The target is a bacterial L-methionine sulfoximine/L-methionine sulfone acetyltransferase, and the binder is a 63-residue miniprotein. All structures and binding effects described here are model predictions, so experiments could show something different.

Target sequence: MNDPDLSQRSSSTPVIREATVEDALPIARVWVDTWRSVYAGIMPAEYLAGLAYDERAQRIREILETNADFGRFFLVAERNGEIVGFAFGGPERTGDEVYKGEIYAIYILPAYQRQGLGRKLIGASVRRLRQAGVETLLIWVLSANPYRRFYEVLGGQRVREREVEIGGISLPAVGYGWSDLQTLVDL

Starting binder sequence: MWIELMRDEEVGYRVFEYERGGKIKYYIMYKDDDFEYRVRMRFSTLREVLRFAERLERAYRRR

A model of the two together, with the target as the first chain:
Amino acid sequence: MNDPDLSQRSSSTPVIREATVEDALPIARVWVDTWRSVYAGIMPAEYLAGLAYDERAQRIREILETNADFGRFFLVAERNGEIVGFAFGGPERTGDEVYKGEIYAIYILPAYQRQGLGRKLIGASVRRLRQAGVETLLIWVLSANPYRRFYEVLGGQRVREREVEIGGISLPAVGYGWSDLQTLVDL
Amino acid sequence: MWIELMRDEEVGYRVFEYERGGKIKYYIMYKDDDFEYRVRMRFSTLREVLRFAERLERAYRRR
């Protein structure tokens, strides 16, 4: 019995593409599973256990159905026919006077991390922003997120601070800014 | 001591003053439109926090 999916896993090149509404549940699984993995011990365990794939998928469908409006993009990373990561972004949402673009969420399943997918998703997101005439970028990340050094390696500067209330607790967040997207366009 | 100064339920924000030891700070709390968490930002002056509220109002109207 030959399984072509097994054969393709070892040699498949990842694909970055626009999400469609049919991708909502796979995207929700990436989001919820990654949150549970990354934020174990950081967010309340009951909050993480209470996340629901179907509720998140419904929210993502709503986003995708309205995403055709100005400047927003929702990209997925696909490997061996599976969605293993995503990036969602567009115009900066609070009218920041300096940083006009934003990646609102970017996540990759734990098993697929550290394989260059994050760089590919950032590069594709930046190219979308530049196509819309946007040349600056802000990415918010929780201070306790163990992967936030990724943004420093990419040349992001710590330019903003805020707190977010998640699961009944307050968590500090850092905004990484790029005043010029030139170094990100080649990713 | 926290005092709520204003809110906008349609846009989805609340503005607070916090006073401790004679020092006053201003905060705005608002919901992220795409996610289920609230954001809190701190400002040193009332003018700054009110300008941020105006930014949120403009972003809301752009939708």
């Amino acid at each position: 019995m030959n399984d072509p999916d097994l054969s393709q896993r070892s040699s498949s090149t990842p694909v970055i593409r626009e999400a469609t509404v049919e991708d909502a549940l796979p995207i929700a699984r990436v989001w919820v599973d990654t949150w549970r993995s990354v934020y174990a011990g950081i967010m309340p365990a009951e909050y993480l256990a209470g996340l629901a794939y179907d509720e998140r998928a419904q929210r993502i469908r709503e986003i995708l159905e309205t995403n055709a409006d100005f400047g927003r993009f929702f990209l997925v990373a696909e490997r061996n026919g599976e969605i293993v990561g995503f990036a969602f972004g567009g115009p900066e949402r609070t009218g920041d006077e300096v940083y006009k673009g934003e990646i609102y969420a970017i996540y990759i399943l734990p098993a697929y991390q550290r394989q260059g997918l994050g760089r590919k998703l950032i590069g594709a997101s930046v190219r979308r922003l530049r196509q819309a005439g946007v040349e600056t970028l802000l990415i918010w990340v929780l201070s306790a997120n163990p992967y936030r050094r990724f943004y420093e390696v990419l040349g992001g500067q710590r330019v903003r601070e805020r707190e977010v209330e998640i699961g009944g607790i307050s968590l500090p967040a850092v905004g990484y800014g790029w005043s010029d997207l030139q170094t990100l366009v080649d990713l | 001591m926290w005092i709520e100064l204003m809110r906008d339920e349609e846009v989805g924000y609340r503005v607070f003053e916090y006073e401790r030891g004679g020092k006053i700070k201003y905060y705005i709390m608002y919901k992220d439109d795409d996610f289920e968490y609230r954001v809190r930002m701190r400002f040193s002056t009332l003018r700054e926090v009110l300008r941020f509220a105006e930014r949120l109002e403009r972003a809301y109207r752009r939708r």

The site has three parts. A pocket lined by target W31, W35, I63, F88 and Y104, with R59, R72 and R93 around it, receives the binder loop spanning positions 32 to 37. The target strand from E161 to I166 pairs with the binder's fourth strand. Finally, the target loop around T94 and G95 lies against the binder's helix. Each variant makes replacements in the current lead, the best binder so far.

The first variant is V39→D + R62→H. Binder V39 rests against target R162, while binder R62 only grazes target E92. Predicted affinity decreases relative to the starting design, which remains the current lead. No reliable bound arrangement emerges, so contacts cannot explain the result, though placing a charge beside the paired strands may be costly.

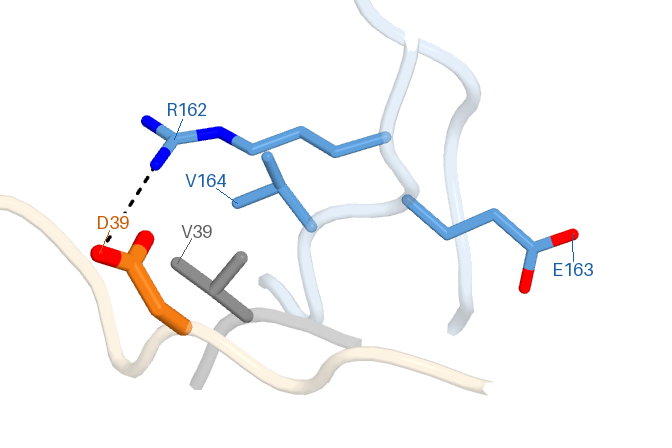
V39→D near target R162, E163 and V164, with the old side chain gray, the new one orange and target residues blue. Here and below, any dashes link polar atoms that lie close in one sampled model; the discussion ignores those that don't recur across predictions.

D34→Y changes a loop aspartate that forms salt bridges with target R59, R72 and R93 and touches F88. The replacement pushes predicted binding sharply upward, and this variant becomes the current lead. The tyrosine lies against target I63, F88, R93 and Y104, with a backbone hydrogen bond to R59. Despite the surrounding arginines, this pocket apparently rewards nonpolar bulk more than a matching charge.

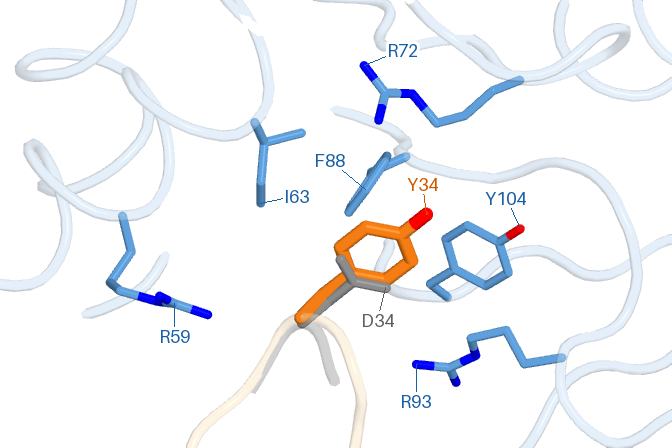
D34→Y among target R59, I63, R72, F88, R93 and Y104.

In D32→N + Y37→R + R38→Y, the old residues supply, respectively, a salt bridge to target R93, packing against target V164 and I166, and a backbone hydrogen bond to target E165. As modeled, the combination appears to impair binding and is dropped. The backbone bond survives, but binder N32 keeps only a hydrogen bond to R93, and binder R37 moves to target W35. Either the lost charge pair or the lost hydrophobic packing could be responsible.

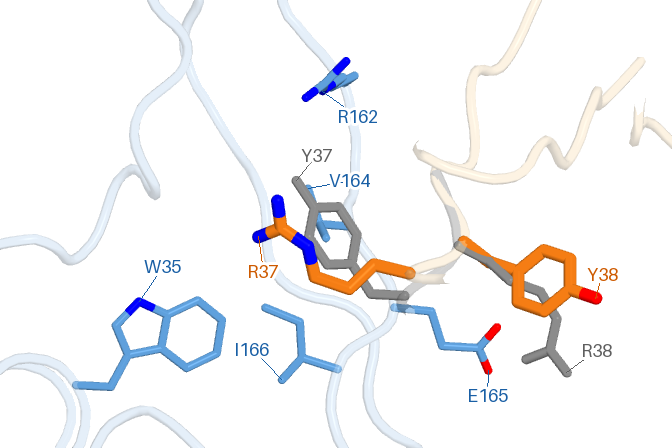
Y37→R + R38→Y near target W35, V164, E165 and I166.

F35→V replaces a ring that nestles against target W31, F88 and Y104. In the current lead, it seems unfavorable to predicted binding, so phenylalanine stays. The valine touches only target W35, and is probably too short to reach the aromatic residues that the ring contacts.

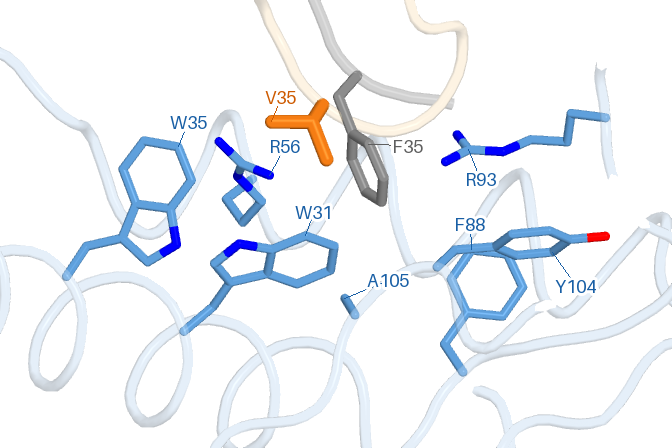
F35→V near target W31, W35, F88 and Y104.

Y34→I + E36→Y alters the tyrosine in the pocket and a glutamate that just brushes target R59. Computed affinity is maintained, and the current lead stands. Binder I34 contacts target R72, F88, R93 and Y104, while binder Y36 leans on target R59. This suggests that a large aliphatic side chain can serve at position 34, although the second replacement could be masking a loss.

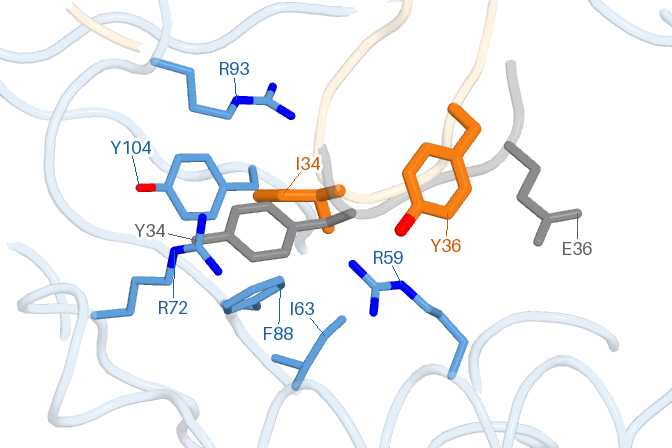
Y34→I + E36→Y near target R59, R72, F88, R93 and Y104.

R38→K changes a strand residue whose backbone pairs with that of target E165. It moves predicted binding essentially nowhere and is not kept. Lysine makes the same hydrogen bond, as one might expect of a contact that uses no side-chain atoms.

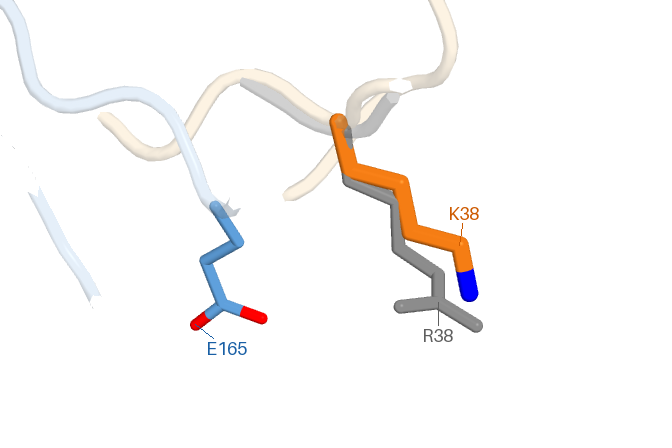
R38→K beside target E165.

E36→L + R40→D involves two very different positions. Binder E36 hardly reaches target R59, whereas binder R40 pairs with the backbone of target E163, forms salt bridges with E163 and E165, and hydrogen-bonds to S170. The modeled pair appears to impair binding severely and is discarded. The binder can no longer be placed with confidence. Repulsion between aspartate and the two target glutamates is a plausible cause, though the leucine's effect is not separated out.

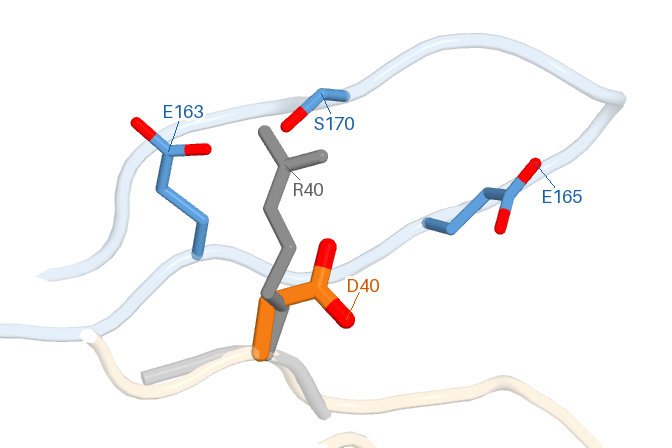
R40→D near target E163, E165 and S170.

Y34→A removes the ring lying against target I63, F88, R93 and Y104. This seems highly unfavorable to predicted binding, and tyrosine stays. Alanine retains only a glancing contact with target R59. Taken together, aspartate, tyrosine, isoleucine and alanine suggest that position 34 needs enough nonpolar volume to fill the pocket.

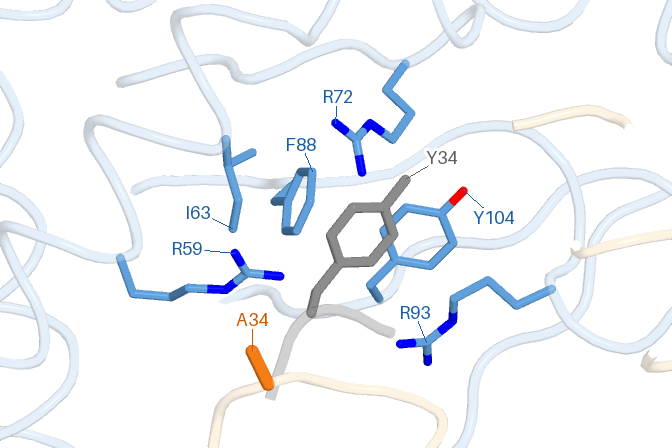
Y34→A among target R59, I63, F88, R93 and Y104.

In Y30→T + R40→Y + R62→Q, binder Y30 starts against target T94, binder R40 bridges target E163 and E165, and binder R62 has no lasting contact. Predicted affinity falls steeply, so the current lead is retained. There is no dependable pose to inspect. Both variants that remove R40 fare poorly, which points to its positive charge without isolating it.

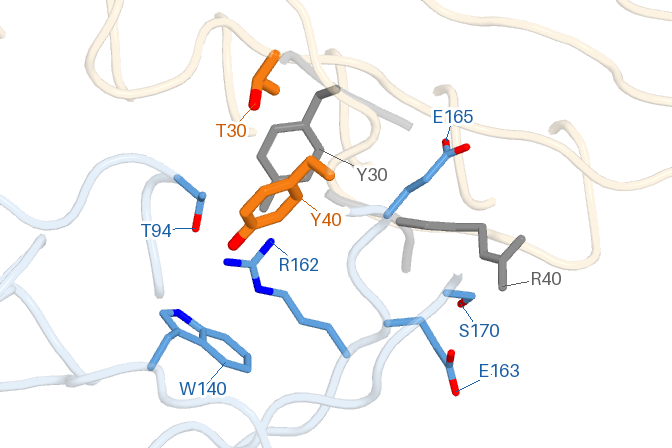
R40→Y + Y30→T near target T94, R162, E163, E165 and S170.

M41→Y + A59→V changes a strand methionine that skims target E161 and R162 and a helix alanine that touches target T94. The pair pushes computed binding upward, and both enter the current lead. Binder Y41 lies against target W140 and R162 and hydrogen-bonds to the latter, while binder V59 reaches target R93 as well as T94. Elsewhere, binder R51 gains a salt bridge to target E97, and binder Y30 loses its packing against T94. Both replacements plausibly fill spare room, but their shares are unknown.

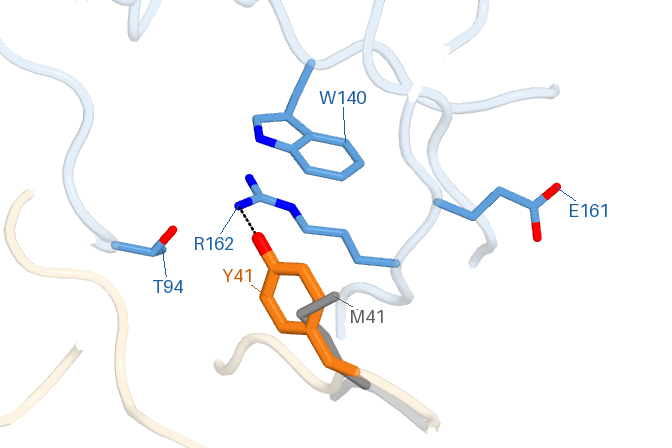
M41→Y near target W140, E161 and R162.

R55→Y replaces a helix arginine that lies along target T94 and G95, hydrogen-bonding to both backbones and to the threonine side chain. In the model it appears to impair binding greatly, and arginine stays. The tyrosine rests on target R93 and makes none of those bonds, and binder L56 and V59 also lose contacts. A rigid ring probably cannot reproduce arginine's reach and multiple hydrogen-bond donors.

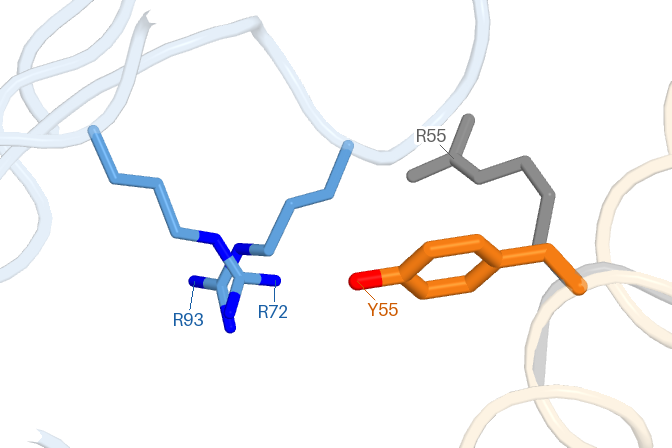
R55→Y near target R72 and R93, with the old binder laid onto the new pose.

Next is M29→I + F35→H + R38→D. Binder M29 grazes target E165, binder F35 contacts target W31 and Y104, and binder R38 has both a backbone bond and a salt bridge to E165. The set seems favorable to predicted binding, and all three are carried forward. Binder I29 remains peripheral, H35 sits against target W31 and W35, and binder D38 touches E165 and keeps the backbone bond. Binder Y34 gains hydrogen bonds to target R56 and R72, and binder E36 gains one to target Y47, while the salt bridge to target E97 is lost. The loop may be seated better, though no single replacement can claim the credit.

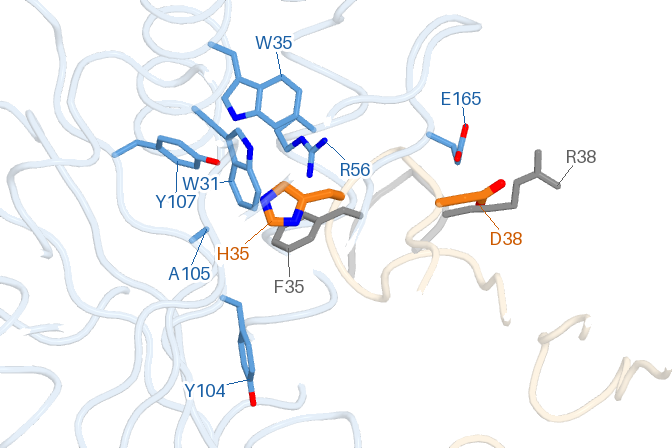
F35→H + R38→D near target W31, W35, Y104 and E165.

R58→E + Y60→H changes two helix residues with no persistent target contact. Predicted affinity holds about level, and neither is adopted. The new side chains also stay clear of the target, which likely explains the tolerance, although binder R55 loses its hydrogen bonds to target T94.

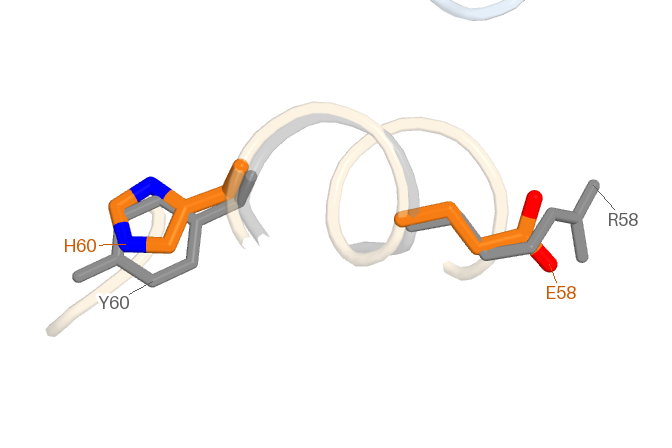
R58→E + Y60→H, with no target residue close enough to be drawn.

In D38→Y + R55→H, the aspartate pairs with target E165 and the arginine grips target T94 and G95. The combination drives modeled binding far downward and is dropped. Binder Y38 preserves the strand contacts. Binder H55 reaches target G95 and E97 but lets go of T94, and binder R40 loses its salt bridge to target E163. Given the earlier tyrosine result at position 55, losing that arginine is the likelier cause.

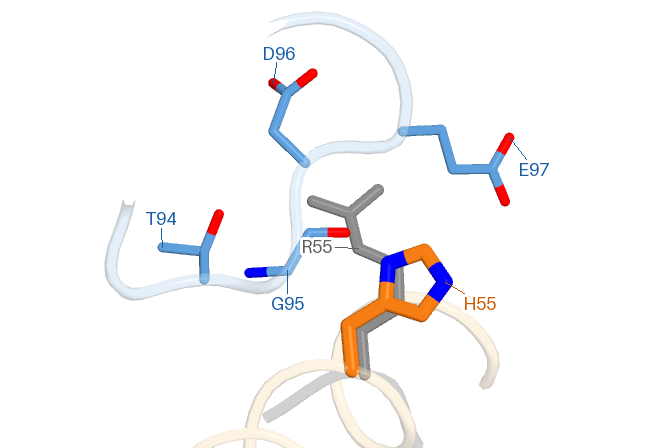
R55→H beside target T94, G95, D96 and E97.

D8→N + Y30→W changes an aspartate with no regular target contact and a tyrosine that now only brushes target T94 and R162. As modeled, it appears to leave binding unaffected, and the current lead stands. Binder N8 stays out of the interface, while W30 settles against target R93 and T94. Added contact here seems to bring no net benefit.

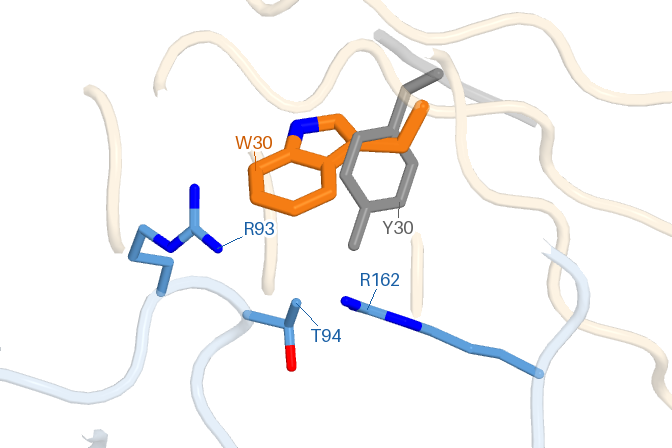
Y30→W near target R93, T94 and R162.

Y37→V shrinks a loop residue that touches target W35, V164 and I166. It seems inconsequential for predicted binding, so tyrosine is retained. Valine still covers target V164 and I166, which the earlier arginine does not, suggesting that this hydrophobic contact matters more than the ring itself.

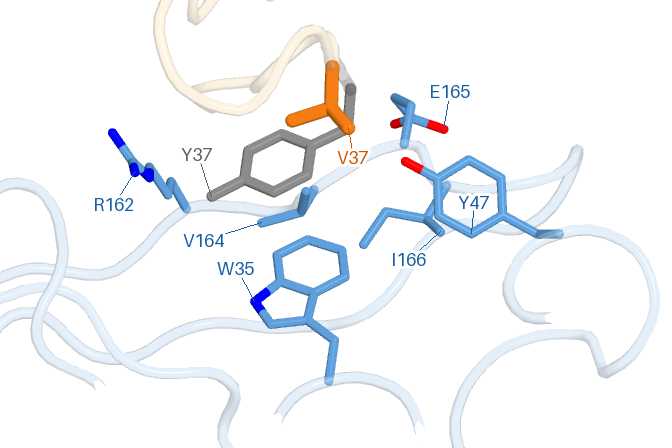
Y37→V near target W35, Y47, V164 and I166.

The best design overall carries M29→I + D34→Y + F35→H + R38→D + M41→Y + A59→V. It is predicted to bind far better than the starting design, and its interface is modeled with confidence.

Final binder sequence: MWIELMRDEEVGYRVFEYERGGKIKYYIIYKDDYHEYDVRYRFSTLREVLRFAERLERVYRRR

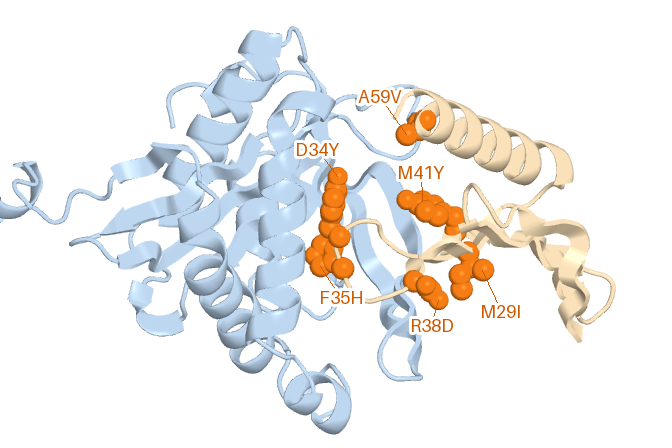
The final complex, with the target pale blue, the binder pale orange and side chains that differ from the start shown as orange spheres.

In the target's pocket, the predictions favor a large, mostly nonpolar side chain at binder position 34: tyrosine, or possibly isoleucine, rather than aspartate or alanine. They favor a ring at position 35 that reaches target W31, either phenylalanine or histidine rather than valine, and a hydrophobic residue at position 37 to cover target V164 and I166.

Along the target strand, they favor backbone pairing through binder positions 38 and 40. The side chain at 38 can vary, but position 40 appears best left as arginine facing target E163 and E165. Aspartate at 39 or 40 and tyrosine at 40 look risky, although each is seen only alongside other replacements.

At the target's T94 loop, the predictions favor arginine at binder position 55 over a ring, supported by nonpolar packing from binder F52 and L56. They also favor, as a pair, valine at position 59 against that loop and tyrosine at position 41 against target W140 and R162.